Minibinder design against an archaeal DUF2190 family protein

Target sequence: MAATKGDLARSTGIEIRSLAVAAAKTITAGDGVEADASGNVQPGTTTGDVNKGLYIAVETVDNSAGSAGDKTVRVASGNTYVYAEAGATIVVGHSVKLADDATCVPSASAPDTKTLGRYVCHENEDVTPTDAVDGDVIVVRLGL

Starting binder: NLSDDVAGPSTIKGRIIKNAKLELVDEINDIRDFLAKYLSEEETEKIVKLLYEQMAKILQAIKNILEAQ

Backbone model:
Amino acid sequence: MAATKGDLARSTGIEIRSLAVAAAKTITAGDGVEADASGNVQPGTTTGDVNKGLYIAVETVDNSAGSAGDKTVRVASGNTYVYAEAGATIVVGHSVKLADDATCVPSASAPDTKTLGRYVCHENEDVTPTDAVDGDVIVVRLGL
Amino acid sequence: NLSDDVAGPSTIKGRIIKNAKLELVDEINDIRDFLAKYLSEEETEKIVKLLYEQMAKILQAIKNILEAQ
Repeated sequence: MAATKGDLARSTGIEIRSLAVAAAKTITAGDGVEADASGNVQPGTTTGDVNKGLYIAVETVDNSAGSAGDKTVRVASGNTYVYAEAGATIVVGHSVKLADDATCVPSASAPDTKTLGRYVCHENEDVTPTDAVDGDVIVVRLGL
Repeated sequence: NLSDDVAGPSTIKGRIIKNAKLELVDEINDIRDFLAKYLSEEETEKIVKLLYEQMAKILQAIKNILEAQ
């Protein structure tokens, strides 16, 4: 039962929000997403900012032909555990931020405005967590 | 319960192990963050590695108990 990006990883502590999608954007399940100044979300980048909102999408929504807010996307928020994609080597338990391709990459050891959450474990690990490599599906606990 | 909306094992025993692993890893990382305030990175990572090794043993023991049911 392999998990896919955007799946929920824990049955408790789930917080899901529906947010307006930015104009001309497609959001894919498991993408890191960031809110813009108007509160509309788009695929995340390295400029993602927790003060505006950082999330992981739990569904795919295509707003490529739409205006801002024509569609909404369900996103994980709060301290939800969700599957996302590693965009680089990530040491287990280290904080992550968004890369320009909406994947998760290591962030500063001290939390800052780019901190999306924490890499918790690899989706296929038996009992011993290991470091993630680029392309892995990983569990992220959102928030810090 | 929302277990059908969550990826991973479909059995109760499997869900217990997955949830225990997720919670223990997260607690160990909170301990890392605490230790990093007072210890060097080298000392902190040595302690964290030991904690992960013990966690794996505990999880395996729990798995064995559950599978003996």

All structures and outcomes here were computed, so the verdicts reflect predicted interface scores and no measured affinity.

Round 1. The binder's first helix took two swaps, N to Q at position 19 and D to S at position 30. The result was about level with the starting design by the score. Neither could be placed reliably on the target, leaving no contacts to compare, and the start remained the parent.

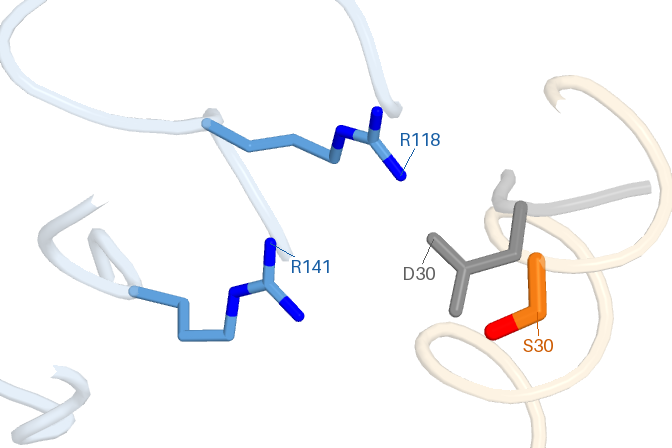
D to S at position 30 with target R118 and R141, showing the old side chain in gray, the new in orange and target residues in blue. Only one of the repeated predictions is pictured each time, with dashes for its possible hydrogen bonds; the text follows the consensus of the predictions, so the two can differ.

Round 2. V to L at position 6, in a loop, and Q to R at position 60, in the second helix, left the score essentially unchanged. The binding mode was still uncertain, and both swaps were dropped.

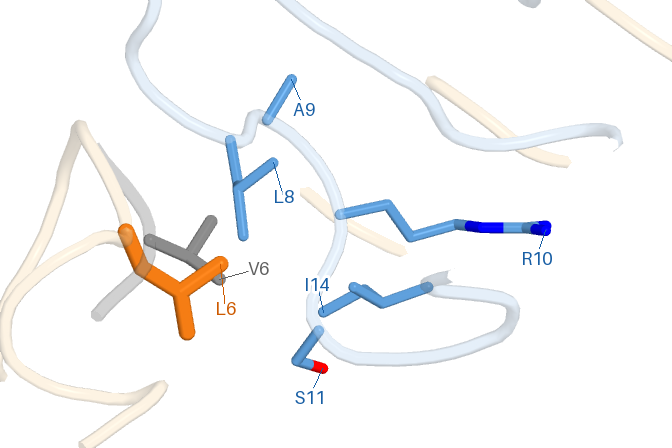
V to L at position 6, with target L8, A9, R10 and S11.

Round 3. K to M at position 18, in the first helix, was far superior by the score. The binder now had a credible pose, with its M18 against target C121 and E123. Replacing a charged tip with a flexible hydrophobic one may have made this surface easier to bury. This design became the parent.

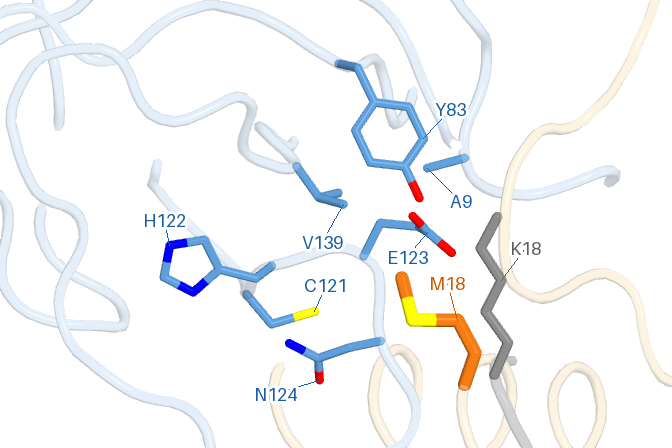
K to M at position 18, with target C121, H122 and E123.

Round 4. L to Y at position 22, D to E at position 26 and S to G at position 40 together proved far superior. Binder L22 had rested on target V139 alone; tyrosine also covered A9, R10, Y81 and V120 and made a backbone hydrogen bond to Y81. Binder E26 retained the hydrogen bond to target Y81 and salt bridge with R141, and added packing on Y81. Loop position 40 made no lasting contact either way, and binder M18 left target C121. Fuller coverage around target Y81 plausibly helped, though no swap was isolated. All three were carried forward.

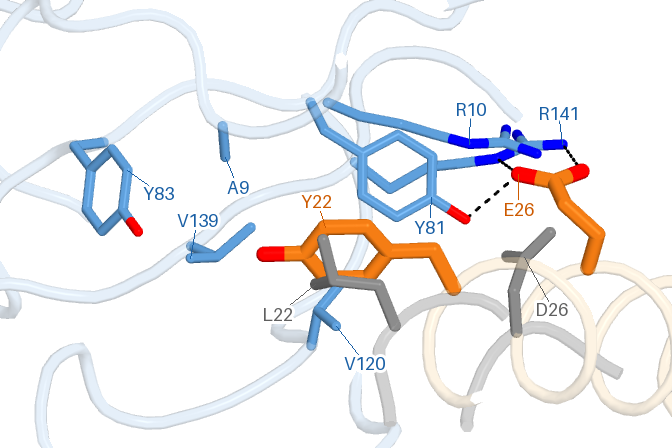
L to Y at position 22 and D to E at position 26, with target R10, Y81, V120, V139 and R141.

Round 5. With V to L at position 25 and E to H at position 41, the design was far inferior. Binder L25 reached target C121 as well as V120, while H41, in the second helix, gave up target A110 and only grazed H94 and S109. The pose moved, and binder Y52 and A56 lost target G93 and P129, suggesting a poorer seat for that helix. The parent stayed.

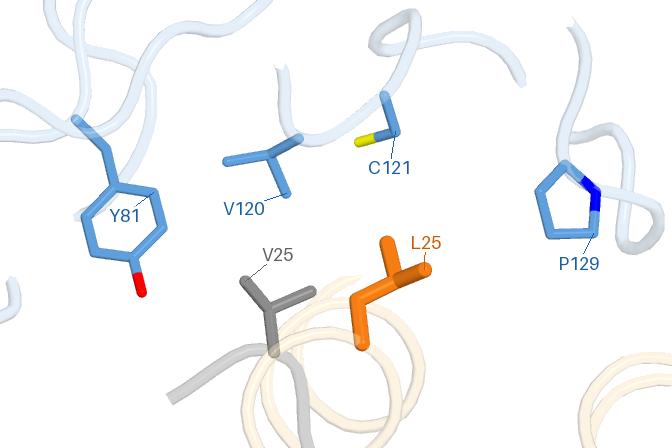
V to L at position 25, with target V120, C121 and P129.

Round 6. V to K at position 6, E to I at position 23 and D to V at position 33 scored as far inferior and were discarded. Binder V6 had nestled against target L8 through S11, while E23 and D33 had formed salt bridges with target R10 and R118. No replacement held a contact, and the binder shifted. Any of these losses could have contributed.

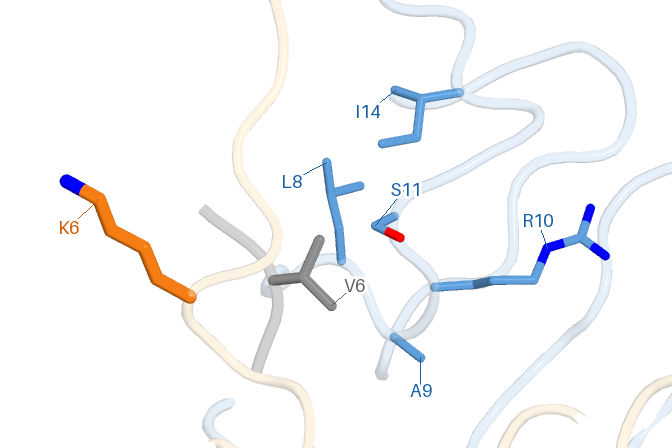
V to K at position 6, with target L8, A9, R10 and S11.

Round 7. On its own, V to L at position 25 was inferior by the score. Leucine added target C121 and P129 to valine's contact with V120, but binder N29 lost its hydrogen bond to target R118, and binder E41 and Y52 came off target A110 and G93. The extra bulk may have disturbed the surrounding fit, and valine was retained.

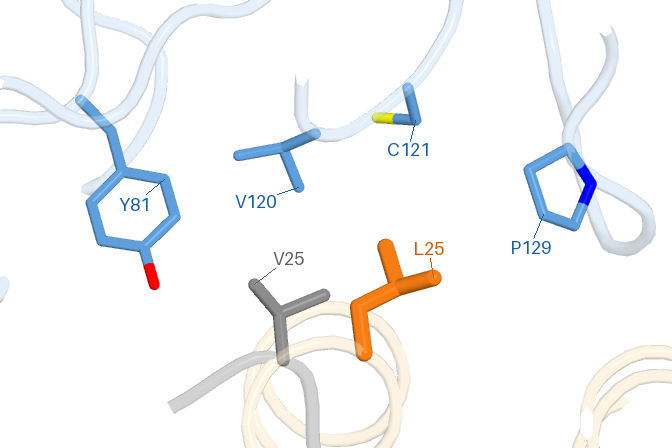
V to L at position 25, with target Y81, V120, C121 and P129.

Round 8. Combining G to W at position 8, N to Q at position 29 and L to Y at position 59 gave a far inferior design. Binder G8 had only brushed the target; tryptophan lay across target L8 through S11 and I14, apparently displacing binder V6 as the pose changed. Binder Q29 still touched target R118 but without the hydrogen bond, and Y59 stayed on target V127. None was kept.

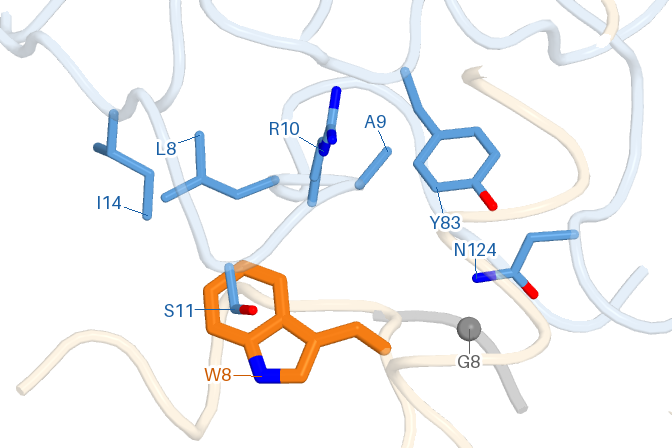
G to W at position 8, with target L8 through S11 and I14.

Round 9. G to K at position 14, N to E at position 19 and Y to Q at position 52 came out roughly even with the parent. Binder position 14 remained out of contact, E19 gained a salt bridge with target R10, and Q52 touched target P129 instead of V92 and G93. In the altered pose, binder V6 lost target L8 through R10. Gains and losses may have cancelled, and the parent stood.

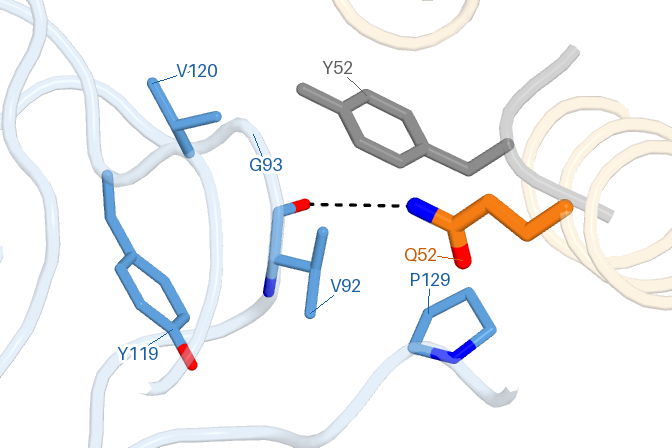
Y to Q at position 52, with target V92, G93 and P129.

Round 10. The score rated E to D at position 26 with Y to K at position 52 inferior. Binder D26 preserved the salt bridge with target R141 but lost both links to Y81, probably for lack of reach. Binder K52 stayed on target V92 and hydrogen-bonded to its backbone, but no longer covered G93. Both swaps were set aside.

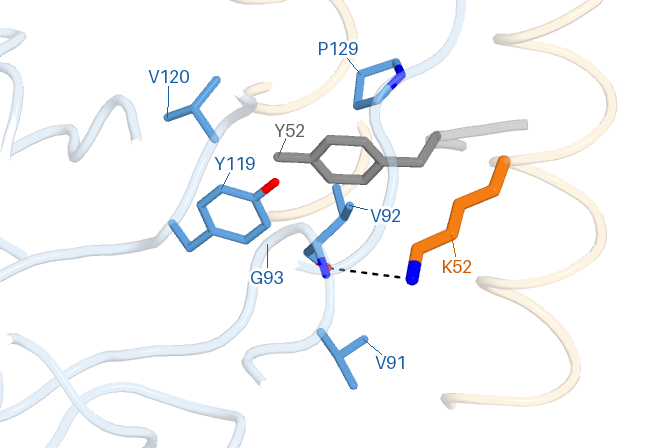
Y to K at position 52, with target V92 and G93.

Round 11. L to F at position 59 was far inferior and left the parent in place. Binder L59 had lain against target V127, whereas phenylalanine found no stable partner. Binder contacts with target A110 and G93 and a hydrogen bond to R118 also disappeared. The rigid ring seemed a poorer match for this small hydrophobic spot.

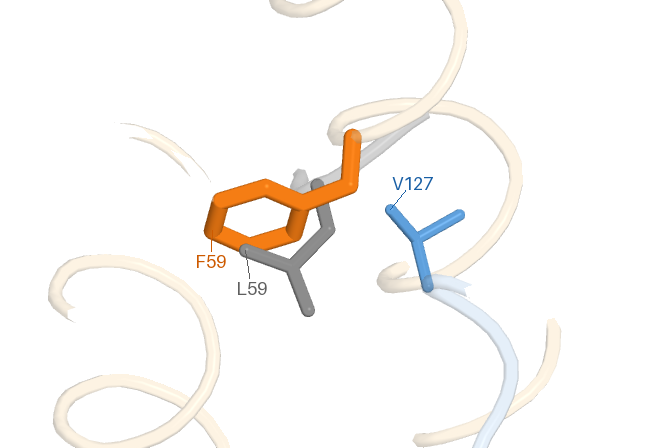
L to F at position 59, with target V127.

Round 12. A to F at position 7 and D to A at position 33 made the design far inferior. Binder A7 had tucked against target A3, D7 and Y83, with a backbone hydrogen bond to L8. Phenylalanine kept none of this, perhaps for lack of room, and binder A33 could not bridge to target R118. The binder moved, its V6 losing target A9 through S11, and the pair was dropped.

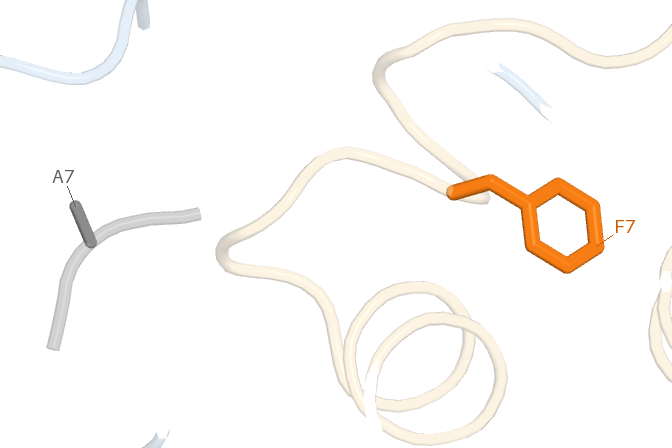
A to F at position 7, with the old binder laid onto the new pose and no target residue close enough to draw.

Round 13. K to R at position 21 together with R to A at position 32 was superior by the score. Binder R21 kept lysine's contact with target C121 and hydrogen bond to the D126 backbone, losing a salt bridge with E125 but gaining packing on V120. Binder A32 gave up a hydrogen bond to the target G93 backbone but removed a positive charge near target R118, whose salt bridge passed from binder D33 to E45. Better packing, less repulsion or both could explain the gain. This became the parent.

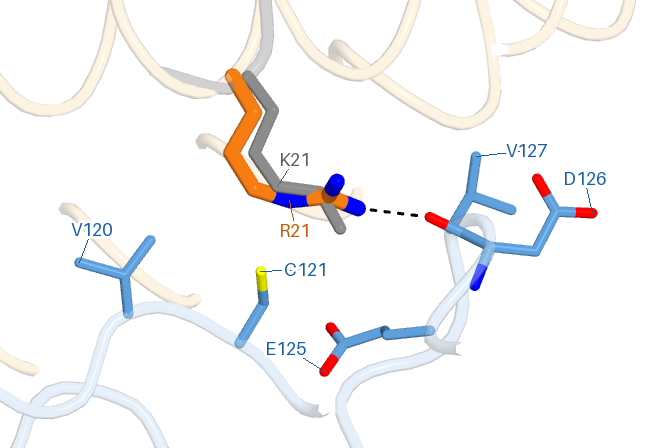
K to R at position 21, with target V120, C121, E125 and D126.

Round 14. D to F at position 5, I to W at position 17 and N to E at position 29 were jointly far inferior. Binder F5 gained a backbone hydrogen bond with target L8, and W17 added target D126 to V127. Binder E29 formed salt bridges with target R118 and R141, where asparagine had only touched R141. Binder R21 and V25 did lose target V120 and Y81, but the contacts did not clearly explain so large a drop. The parent was retained.

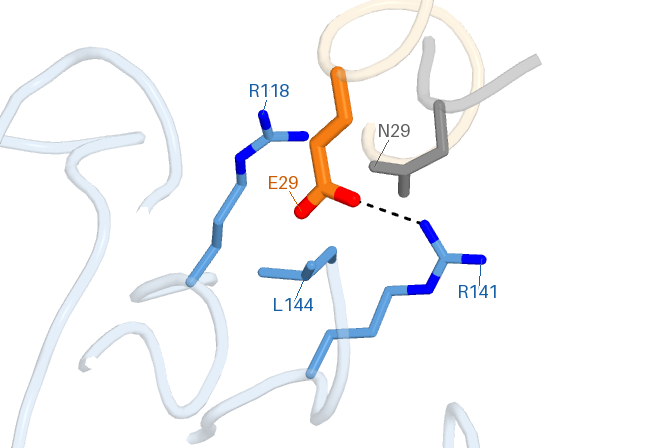
N to E at position 29, with target R118 and R141.

Round 15. R to L at position 21 and Y to T at position 22 yielded a far inferior design, which was discarded. No reliable pose remained. The original pair had spanned target Y81, V120, C121 and V139, and the shorter side chains probably could not anchor the helix there.

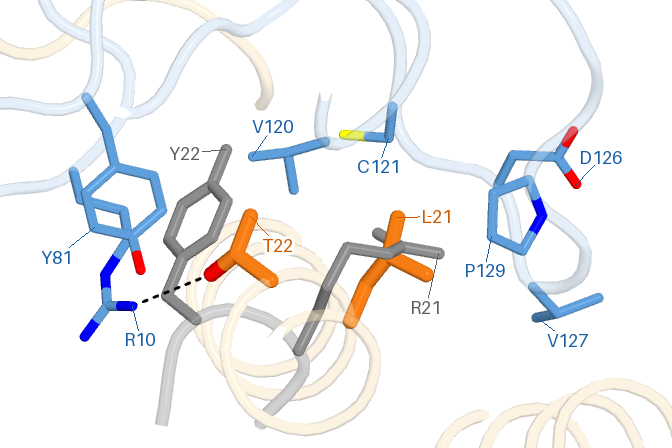
R to L at position 21 and Y to T at position 22, with target Y81, V120, C121 and D126.

Round 16. By the score, R to H at position 21, Y to E at position 22 and E to S at position 26 were far inferior. Binder H21 lost arginine's contacts, E22 held only target R10, and S26 merely skimmed target R10 and Y81, without the R141 salt bridge. The pose shifted, consistent with a stripped central patch, and the parent stayed.

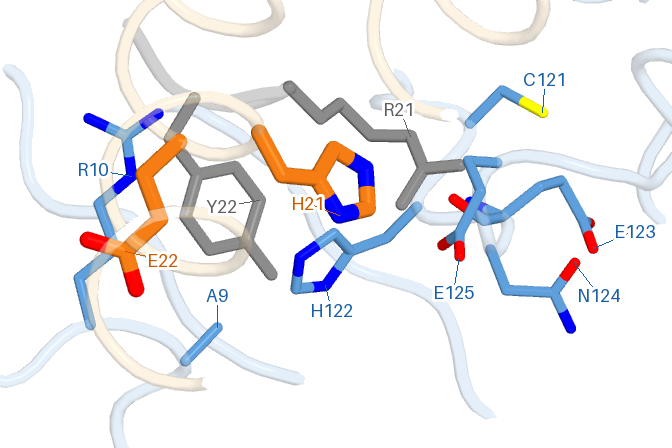
R to H at position 21 and Y to E at position 22, with target A9, R10 and C121.

Round 17. L to F at position 59, now on the newer parent, was inferior. The ring scarcely met target V127, and binder R21 and V25 both lost target V120. A new hydrogen bond from binder Q60 to target T128 apparently did not compensate, so leucine remained.

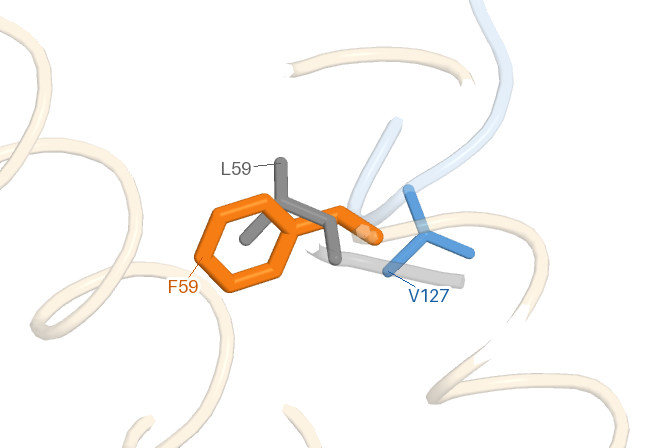
L to F at position 59, with target V127.

Round 18. Y to H at position 22, D to V at position 33 and L to I at position 59 ranked as far inferior. Binder H22 touched target R10 and hydrogen-bonded to E123 but abandoned A9, Y81, V120 and V139. Binder V33 packed on target L144, which aspartate had only grazed, while I59 lost target V127. The lost hydrophobic coverage likely outweighed the gains, and none was kept.

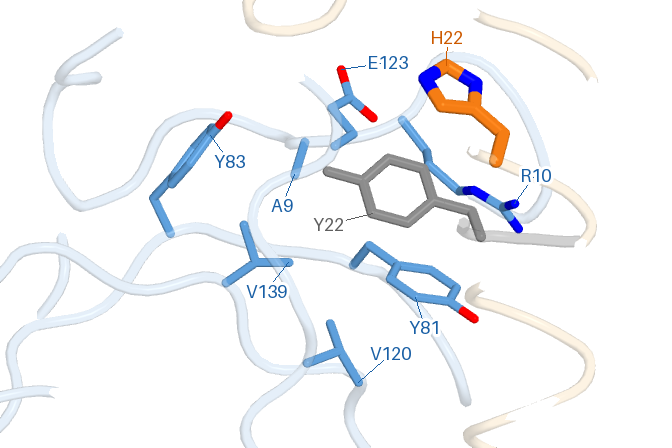
Y to H at position 22, with target R10, Y81, V120, E123 and V139.

The best design came from round 13 and included the swaps from rounds 3 and 4. It was far superior to the start by the score, with a confidently predicted interface.

Final binder: NLSDDVAGPSTIKGRIIMNARYELVEEINDIADFLAKYLGEEETEKIVKLLYEQMAKILQAIKNILEAQ

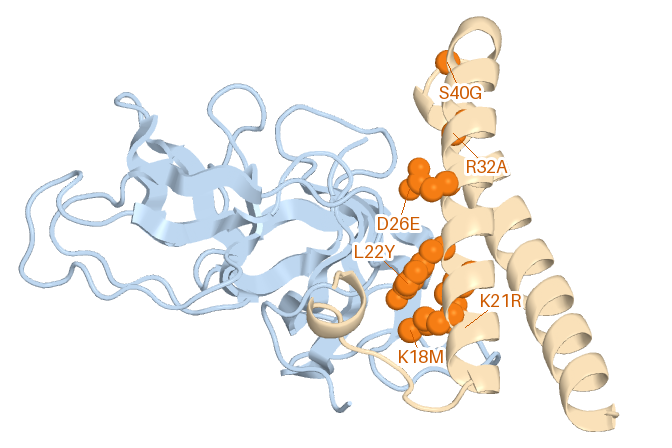
The final complex, with the target pale blue, the binder pale orange and side chains that differ from the start as orange spheres.

The predictions favored a first helix that covered target Y81, V120 and V139 with tyrosine at binder position 22 and compact valine at 25. Around these, they favored arginine at 21 against target V120, C121 and D126, and glutamate at 26, long enough to reach both target Y81 and R141. Methionine at 18 first brought a credible pose, although it was not among the final contacts. Binder V6, A7 and G8 fitted the target's N-terminal loop, while in the second helix binder Y52 covered target V92 and G93, and L59 met V127. Binder E23, E45 and K63 complemented the charges of target R10, R118 and D126.

The predictions argued most directly against leucine at binder position 25 and phenylalanine at 59, each tested alone. Combined swaps also suggested avoiding smaller residues at 21, 22 and 26, large rings at 7 and 8, and a positive charge at 32 beside target R118. Extra contacts did not reliably help when the existing fit was disturbed.